Client: The target is ribose 5-phosphate isomerase B/allose 6-phosphate isomerase from Bacillota: MTIGLASDHRGYKAKKFLKDSLYKYDVIDYGTDTENSVDFPIYAKKLGTAIQNGEVDLGIAICGTGIGMSITLNKMKGVYCAKVSNESEAILCKAHNDANCIAMSEELDEDLMLDIVDKFINTPFTNVSKYIRRNDMIKELEK

The starting antibody Fv, numbered sequentially along each chain, is: VH: QVQLQESGPELVKPGASVKISCKASGYTFAFYYMSWVKQSNGKSLEWIGIIYPLVETTNYNQKFKGKATLTVDQASSTAYMQLNSLTSEDSAVYYCVREISSLTQLDYWGQGTTLTVSS VL: DIVLTQSPSSIYASLGERVTLTCKASQDVSTFLNWFQQKPGKSPKTLIYRVSKLFDGVPSRFSGGGSGQDYSLTISSLEFEDIGIYYCLQTFSDPVTFGGGTRLEIK

Predicted structure:
Amino acid sequence: MTIGLASDHRGYKAKKFLKDSLYKYDVIDYGTDTENSVDFPIYAKKLGTAIQNGEVDLGIAICGTGIGMSITLNKMKGVYCAKVSNESEAILCKAHNDANCIAMSEELDEDLMLDIVDKFINTPFTNVSKYIRRNDMIKELEK
Amino acid sequence: QVQLQESGPELVKPGASVKISCKASGYTFAFYYMSWVKQSNGKSLEWIGIIYPLVETTNYNQKFKGKATLTVDQASSTAYMQLNSLTSEDSAVYYCVREISSLTQLDYWGQGTTLTVSS
Amino acid sequence: DIVLTQSPSSIYASLGERVTLTCKASQDVSTFLNWFQQKPGKSPKTLIYRVSKLFDGVPSRFSGGGSGQDYSLTISSLEFEDIGIYYCLQTFSDPVTFGGGTRLEIK
Repeated sequence: MTIGLASDHRGYKAKKFLKDSLYKYDVIDYGTDTENSVDFPIYAKKLGTAIQNGEVDLGIAICGTGIGMSITLNKMKGVYCAKVSNESEAILCKAHNDANCIAMSEELDEDLMLDIVDKFINTPFTNVSKYIRRNDMIKELEK
Repeated sequence: QVQLQESGPELVKPGASVKISCKASGYTFAFYYMSWVKQSNGKSLEWIGIIYPLVETTNYNQKFKGKATLTVDQASSTAYMQLNSLTSEDSAVYYCVREISSLTQLDYWGQGTTLTVSS
Repeated sequence: DIVLTQSPSSIYASLGERVTLTCKASQDVSTFLNWFQQKPGKSPKTLIYRVSKLFDGVPSRFSGGGSGQDYSLTISSLEFEDIGIYYCLQTFSDPVTFGGGTRLEIK
């Protein structure tokens, strides 16, 4: 399984922490690579493109609040990003919505980030007919 | 309050199998990992494996593959460990332990189940 | 597998003394190092996670430190209830592994 990481300057330290902690996985870091101010949509686009191309199986994006990353990623066709702040949201975004990306605030505690990321990676989609139907309706909005 | 209540002591013959239970309360059972740990001679500790109750996926220490089988019953919030082909080397105290993430920490321990394999 | 080596194997100390235990890992464990206490006849009780973070309800006289391969647990002022065996464990790499323990006794 290959995991893509992206952040702006505010999420830089949290992204490096996650990169080091995800030793079990193939991790590709799409930047930023600096703590100097950058425009987060640049890096959201790099991560989203990697998801679209199948270069990564899942994406994790970090910025100040996670909101801008989530908005930008969800503009990209085939990218379904959940902005999450706890492990229940990480579980449910996968189990119910088959999200292929999450976005988080850089302000979350490191141990909470590890729990979120672990549950996002390791929770499969439940394949229940009502969730399949509803997710297909979301996909229709992209047409 | 998180509580892990294990089944009582077991005295068994070599070659038999045993199933140890661990009933959890005080949290959403399906959302947290459960690990099992063997303690031999009152000090030597070995991690047996881990189960994610929501999806019932497991990962085992290579030393315990074929020896231990981890399962859950989500409806009763209970984790199980079956030990097969018992020998005197399996005599130990066995703990269930909640693990928040497969990467971070063992936080709450059961009271332990003493297994004695009579030779 | 990552080997954790604890020293000393036993400590005999007086009430009120500062006590330091060490745990050396066979490789860098990137702060995924935890400590637990086992009092005689009792189940283990988690003390410290991620090197230095105190688990819920653990007295502030306990502290942890270290990085890379070298970690320590300190009790700033020993109390009678601290008698028991102290173990480190790492969760950086599967399988999870444990140190051999340090027995703490009061003179």

Consultant: Every structure and binding effect discussed here is computed rather than measured.

Client: The first trial is H:Tyr33Gly/H:Leu54Trp/H:Ile100Lys. H:Tyr33 hydrogen-bonds to the target's Asp118 and rests against Lys119, H:Leu54 grazes Ile91 and Thr123, and H:Ile100 meets Asp115, its backbone bonding to Lys119. Does the variant hold on any differently?

Consultant: Yes, its predicted hold is far weaker, with no reliable pose. Losing the tyrosine and putting a positive charge near Lys119 could both hurt. The starting design remains the template.

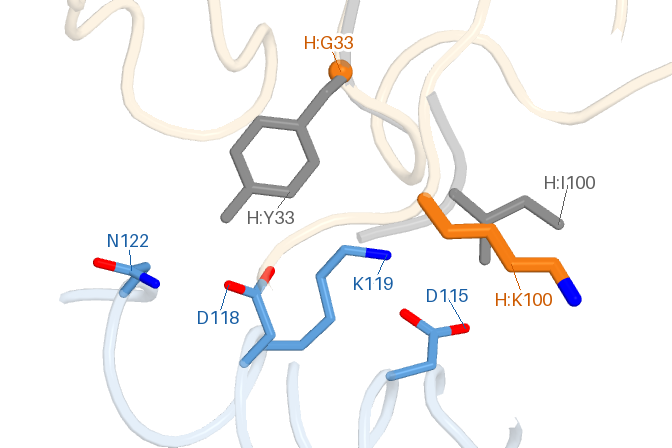
H:Ile100Lys/H:Tyr33Gly overlaid on the template's pose near Asp118 and Lys119, with old side chains gray, new ones orange and target residues blue. Dashes in these pictures mark polar contacts in a single prediction; only those that persist from model to model count as bonds in the text.

Client: H:Ser101 touches Asp118, L:Phe32 lies against Ser21 and Leu114, and L:Arg50 contacts Phe17 and salt-bridges to Asp111. What does H:Ser101Glu/L:Phe32Leu/L:Arg50Lys do to affinity?

Consultant: It lowers predicted affinity sharply, leaving placement uncertain. Glutamate may repel Asp118, though either light-chain mutation could contribute.

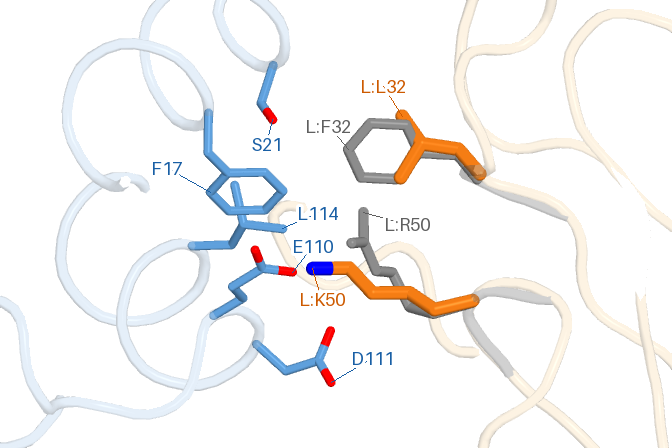
L:Arg50Lys/L:Phe32Leu overlaid on the template's pose near Phe17, Asp111 and Leu114.

Client: In CDR-L3, L:Ser93 makes a backbone hydrogen bond to Tyr23. Which way does affinity move with L:Ser93Trp?

Consultant: Upward, by prediction, so this becomes the template. The tryptophan lies against Tyr23, and its broad aromatic face probably outweighs the lost bond.

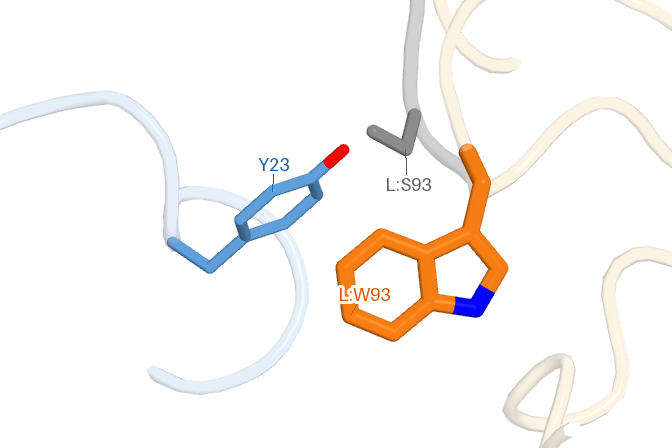
L:Ser93Trp beside Tyr23.

Client: H:Phe31 covers Ser88 and Ile91, and H:Ile100 touches Asp115; both backbones bond to Lys119. H:Thr104 meets Leu114. Is binding preserved in H:Phe31Glu/H:Ile100Val/H:Thr104Leu?

Consultant: No, predicted binding is greatly reduced, and no dependable pose emerges. I suspect the glutamate, a charge facing hydrophobic Ile91 and acidic Glu87, but this trial doesn't isolate it.

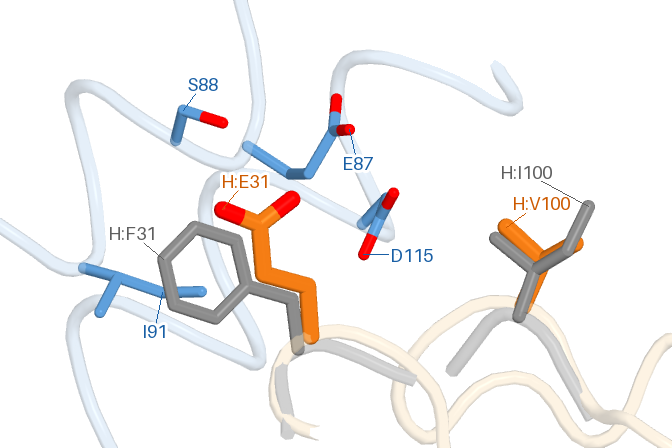
H:Phe31Glu/H:Ile100Val overlaid on the template's pose near Glu87, Ile91 and Asp115.

Client: Those CDR-H3 residues, H:Ile100 and H:Thr104, rest on Asp115 and Leu114 respectively. Does H:Ile100Trp/H:Thr104Tyr change the hold?

Consultant: Yes, it loosens in the model. H:Trp100 keeps the backbone bond to Lys119 but leaves Asp115. H:Tyr104 contacts Asp111 and Leu114 and bonds to Asp111's backbone. Two large rings may be too bulky against this helix.

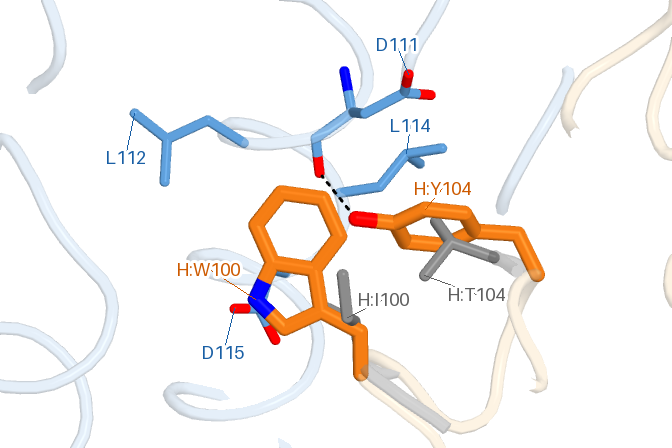
H:Thr104Tyr/H:Ile100Trp near Asp111, Leu114 and Asp115.

Client: L:Thr31, in CDR-L1, has no lasting target contact. What does L:Thr31Ile do to affinity?

Consultant: It lowers the computed affinity. Isoleucine reaches Phe17 and L:Tyr49 gains a bond to Asp111, but L:Arg50 leaves Phe17 and L:Lys53 loses its Asp111 salt bridge. On this template, the exchange seems unfavorable.

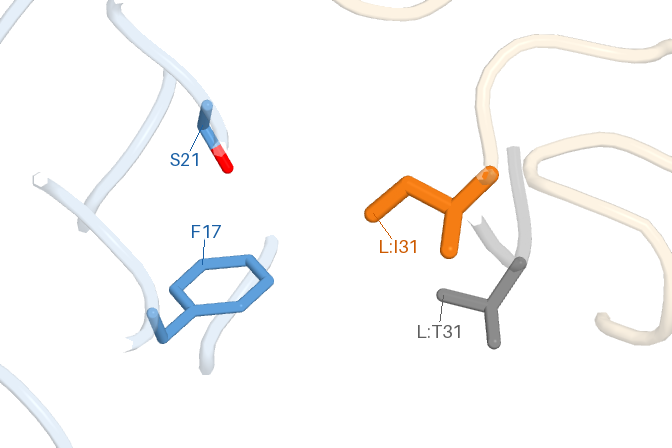
L:Thr31Ile near Phe17 and Ser21.

Client: H:Tyr33 engages Asp118 and Lys119, H:Ser101 touches Asp118, and framework residue L:Tyr49 rests on Asp111. Where does affinity go with H:Tyr33Phe/H:Ser101Gly/L:Tyr49Gln?

Consultant: Steeply downward in the prediction, with no trustworthy pose. Two hydroxyls near Asp118 and a ring beside Asp111 disappear together, so any of them might matter.

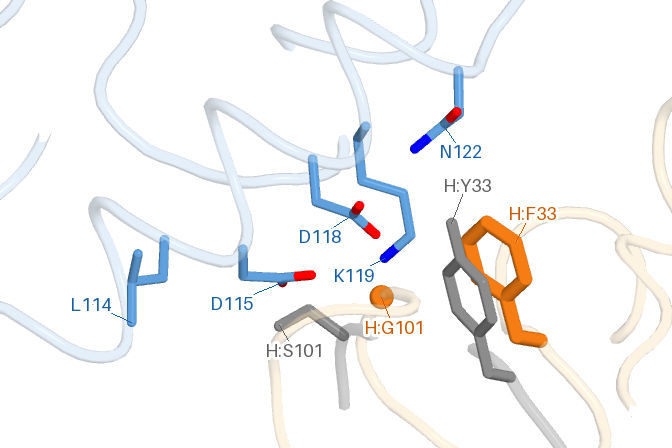
H:Tyr33Phe/H:Ser101Gly near Asp118 and Lys119.

Client: H:Ile100 contacts Asp115 and Lys119, H:Ser102 hydrogen-bonds to Asp118, and H:Thr104 touches Leu114. Does binding survive H:Ile100Val/H:Ser102Leu/H:Thr104Leu?

Consultant: It is predicted to survive and improve, and all three join the template. H:Val100 keeps the Lys119 backbone bond, H:Leu102 rests on Asp118, and H:Leu104 spans Asp111, Leu114 and Asp115. Medium aliphatic side chains may fit the helix more snugly, though the credit belongs to the set.

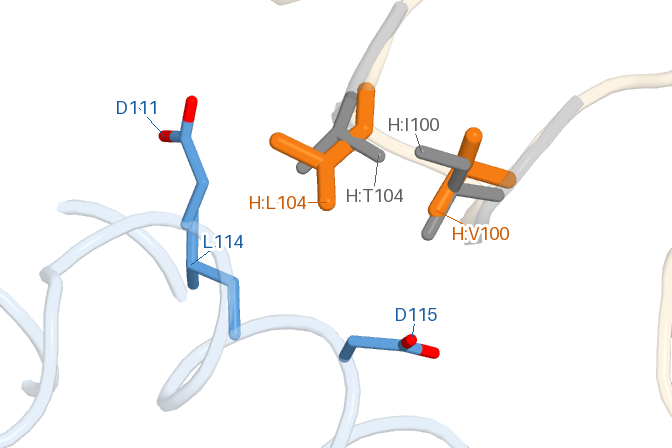
H:Thr104Leu/H:Ile100Val near Asp111, Leu114 and Asp115.

Client: H:Phe31 still covers Ser88 and Ile91, while H:Asp107 has no stable target contact. With H:Phe31Glu/H:Asp107Phe, is the hold any different?

Consultant: Yes, the modelled hold is much weaker and the pose unresolved. Both variants with H:Glu31 fare badly, strengthening the suspicion that this patch disfavors an acid.

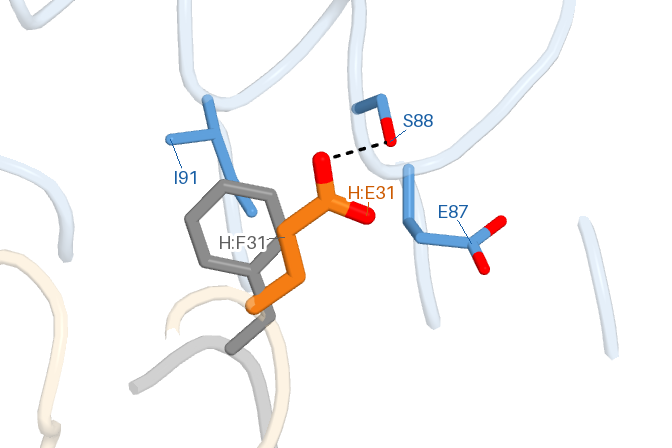
H:Phe31Glu near Glu87, Ser88 and Ile91.

Client: L:Thr31 still makes no consistent contact. What does L:Thr31Ile do on the current template?

Consultant: It lowers predicted affinity again. Isoleucine meets Phe17, L:Phe32 trades Phe17 for Ser21, and L:Tyr49 engages Asp111. However, H:Tyr52 loses Lys119 and H:Leu104 loses Asp111, so the local gain may cost heavy-chain fit.

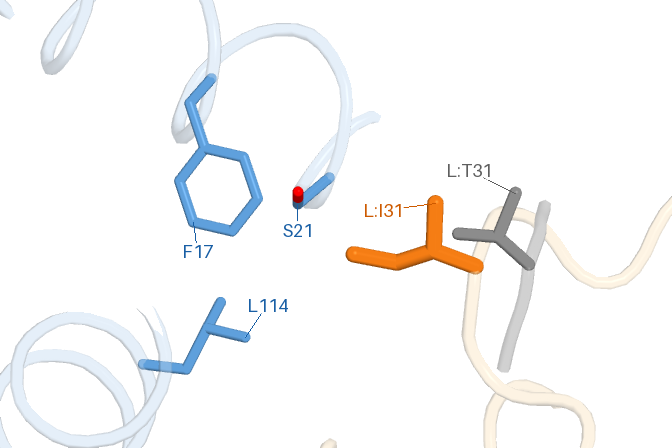
L:Thr31Ile near Phe17, Ser21 and Leu114, with the old binder overlaid on the new pose.

Client: H:Tyr33 bonds to Asp118 and touches Lys119, and L:Arg50 now salt-bridges to both Glu110 and Asp111. Which direction does H:Tyr33Ser/L:Arg50Ile take affinity?

Consultant: Far downward, as computed, without a convincing pose. Isoleucine cannot pair with those acids, and serine probably falls short of Asp118.

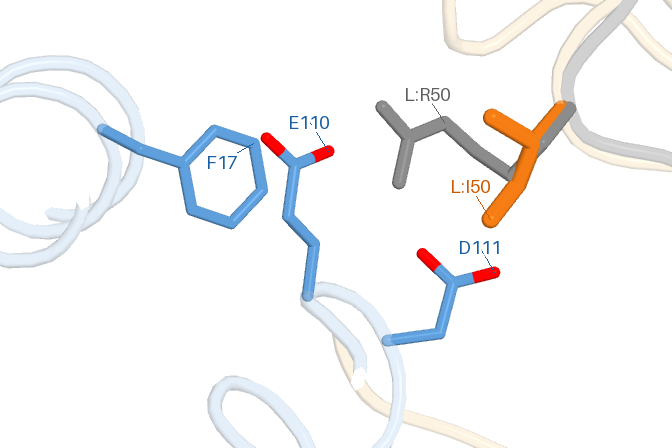
L:Arg50Ile overlaid on the template's pose near Phe17, Glu110 and Asp111.

Client: Take H:Tyr33 alone, with its Asp118 bond and its packing against Asp118 and Lys119. Is binding preserved in H:Tyr33Arg?

Consultant: No, predicted binding is reduced. Arginine salt-bridges to Asp118, but the ring's packing goes, as does H:Tyr52's bond to Thr123. Charge pairing apparently doesn't make up for tyrosine's fit.

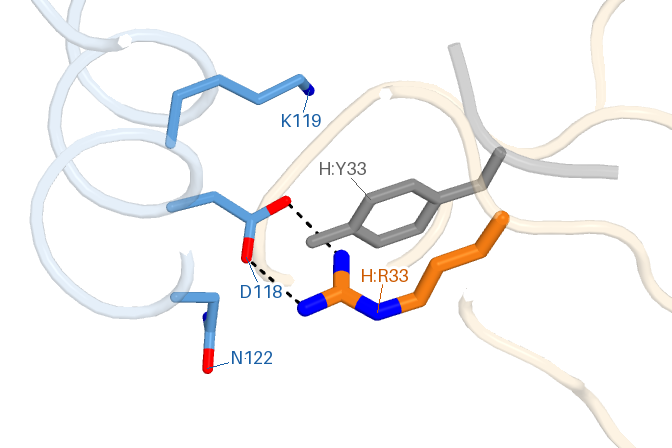
H:Tyr33Arg near Asp118, Lys119 and Asn122.

Client: H:Phe31 lies on Ser88 and Ile91, and L:Phe32 on Phe17 and Leu114. Does swapping in H:Phe31Leu/L:Phe32Ser alter the hold?

Consultant: Yes, it slips in the prediction. H:Leu31 keeps Ser88 and the Lys119 backbone bond but misses Ile91, and L:Ser32 makes no lasting contact. New contacts elsewhere with Tyr23 and Asp118 don't seem to offset the smaller hydrophobic surface.

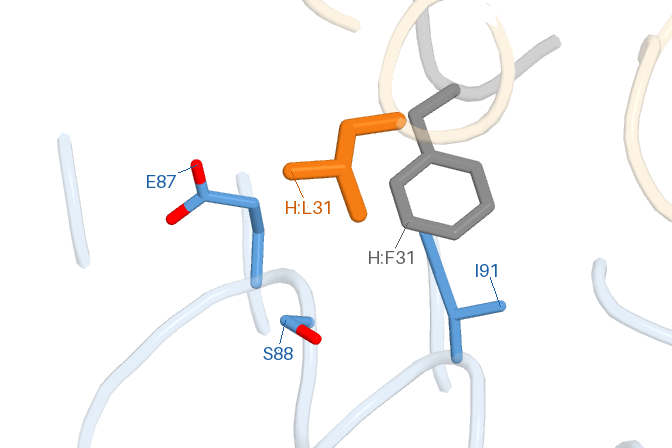
H:Phe31Leu near Glu87, Ser88 and Ile91.

Client: H:Tyr33 and H:Leu102 both touch Asp118, while H:Tyr52 rests on Lys119 and Asn122 and bonds to Thr123. What does H:Tyr33His/H:Tyr52Asn/H:Leu102Arg do to affinity?

Consultant: It cuts predicted affinity severely, and no reliable placement remains. Shortening both tyrosines may remove support, while arginine could be repelled by Lys24 or Lys119.

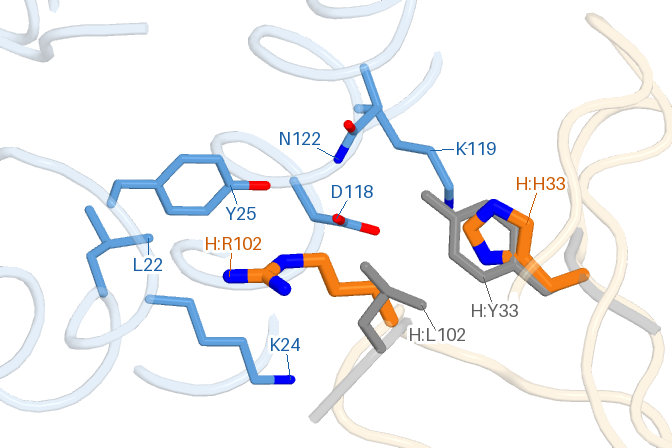
H:Leu102Arg/H:Tyr33His overlaid on the template's pose near Lys24, Asp118 and Lys119.

Client: H:Leu54 only brushes Ile91 and Thr123, whereas H:Leu104 spans Asp111, Leu114 and Asp115. Where does affinity move with H:Leu54Thr/H:Leu104Thr?

Consultant: Sharply downward in the model, with the pose uncertain. Threonine likely covers less of the helix, but earlier templates tolerated H:Thr104, so the contacts don't explain so large a drop.

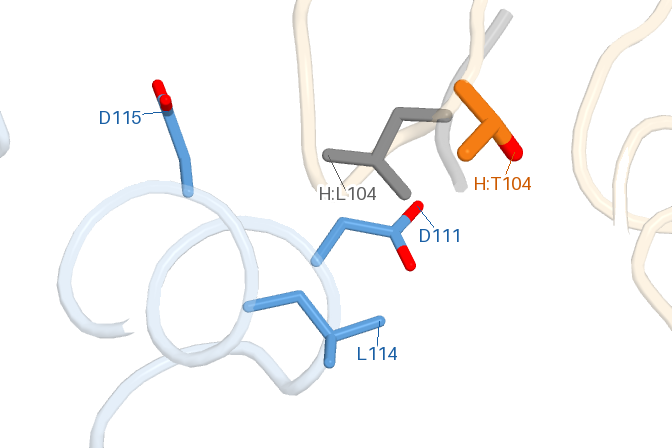
H:Leu104Thr overlaid on the template's pose near Asp111, Leu114 and Asp115.

Client: Neither H:Glu99 nor L:Thr31 touches the target consistently. Is binding preserved in H:Glu99Gln/L:Thr31Ile?

Consultant: Preserved and improved, by prediction, making this the template. L:Ile31 contacts Phe17 and Ser21, while H:Gln99 stays off the target. H:Tyr33 loses Asp118 and Lys119, but H:Ser101 gains Lys119, H:Leu102 gains Asn122, and H:Tyr52 settles against Thr123. Since L:Thr31Ile alone hurt the same template, glutamine seems to make the difference, by itself or in combination. Removing a negative charge may help CDR-H3 sit against an acidic helix.

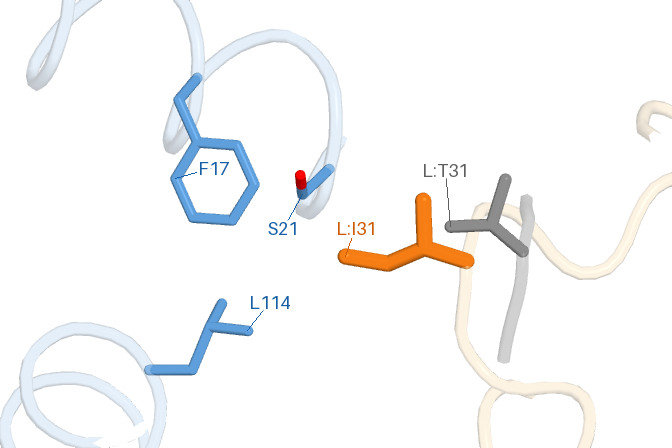
L:Thr31Ile near Phe17, Ser21 and Leu114, with the old binder overlaid on the new pose.

Client: H:Asp107 still has no regular target contact. Does H:Asp107Phe by itself change the hold?

Consultant: Yes, the predicted hold weakens. Phenylalanine doesn't engage the target either. H:Tyr33 regains Asp118, but H:Ser101 loses its Asp118 bond and Lys119 contact, and H:Leu102 leaves Asn122. The aspartate may help shape CDR-H3.

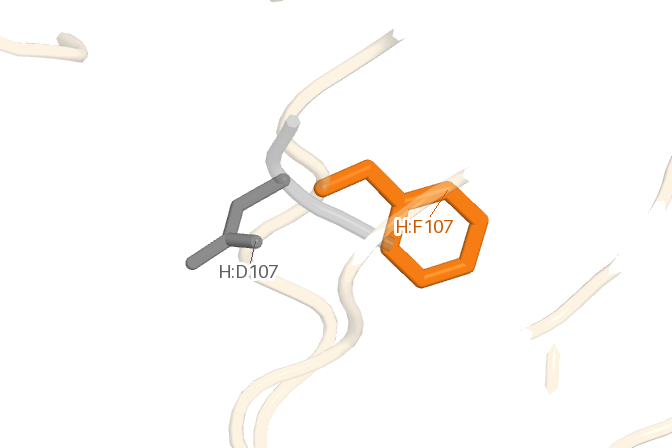
H:Asp107Phe, with no target residue close enough to show.

Client: Which design is best overall?

Consultant: The one carrying H:Glu99Gln/H:Ile100Val/H:Ser102Leu/H:Thr104Leu/L:Thr31Ile/L:Ser93Trp. It is predicted to bind far better than the start, with a confidently modelled interface: VH: QVQLQESGPELVKPGASVKISCKASGYTFAFYYMSWVKQSNGKSLEWIGIIYPLVETTNYNQKFKGKATLTVDQASSTAYMQLNSLTSEDSAVYYCVRQVSLLLQLDYWGQGTTLTVSS VL: DIVLTQSPSSIYASLGERVTLTCKASQDVSIFLNWFQQKPGKSPKTLIYRVSKLFDGVPSRFSGGGSGQDYSLTISSLEFEDIGIYYCLQTFWDPVTFGGGTRLEIK

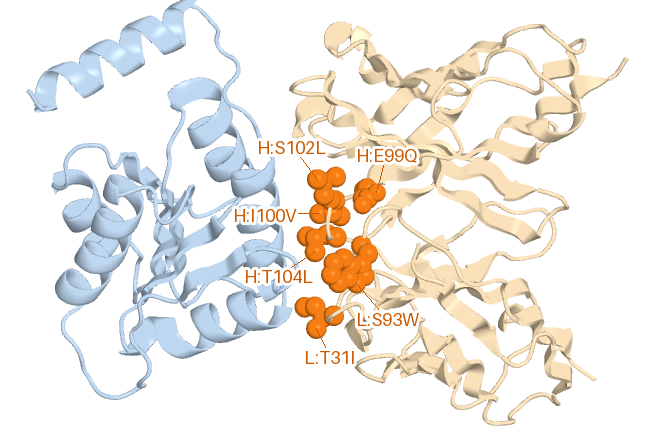
The final complex, with the target pale blue, the binder pale orange and side chains that differ from the start as orange spheres.

Client: So what does this target want from a binder?

Consultant: Along the helix from Asp111 to Lys119, the predictions favor medium aliphatic side chains as a set: H:Val100, H:Leu102 and H:Leu104. H:Ser101's hydroxyl and the CDR-H3 backbone supply hydrogen bonds to Asp118 and Lys119.

Around that, they favor aromatics: L:Trp93 and L:Phe92 on Tyr23 and Lys24, L:Phe32 on Leu114, H:Phe31 over Ile91, and H:Tyr52 at Thr123. L:Arg50 provides a positive charge for Glu110 and Asp111. L:Ile31 covers Phe17, but is favored only alongside neutral H:Gln99.

They argue against replacing H:Tyr33 or H:Asp107, even though neither contacts the target steadily in the final model. On the less certain evidence of combined mutations, they also discourage acids at H:31 or H:101, large rings at both H:100 and H:104, and shrinking the interface aromatics.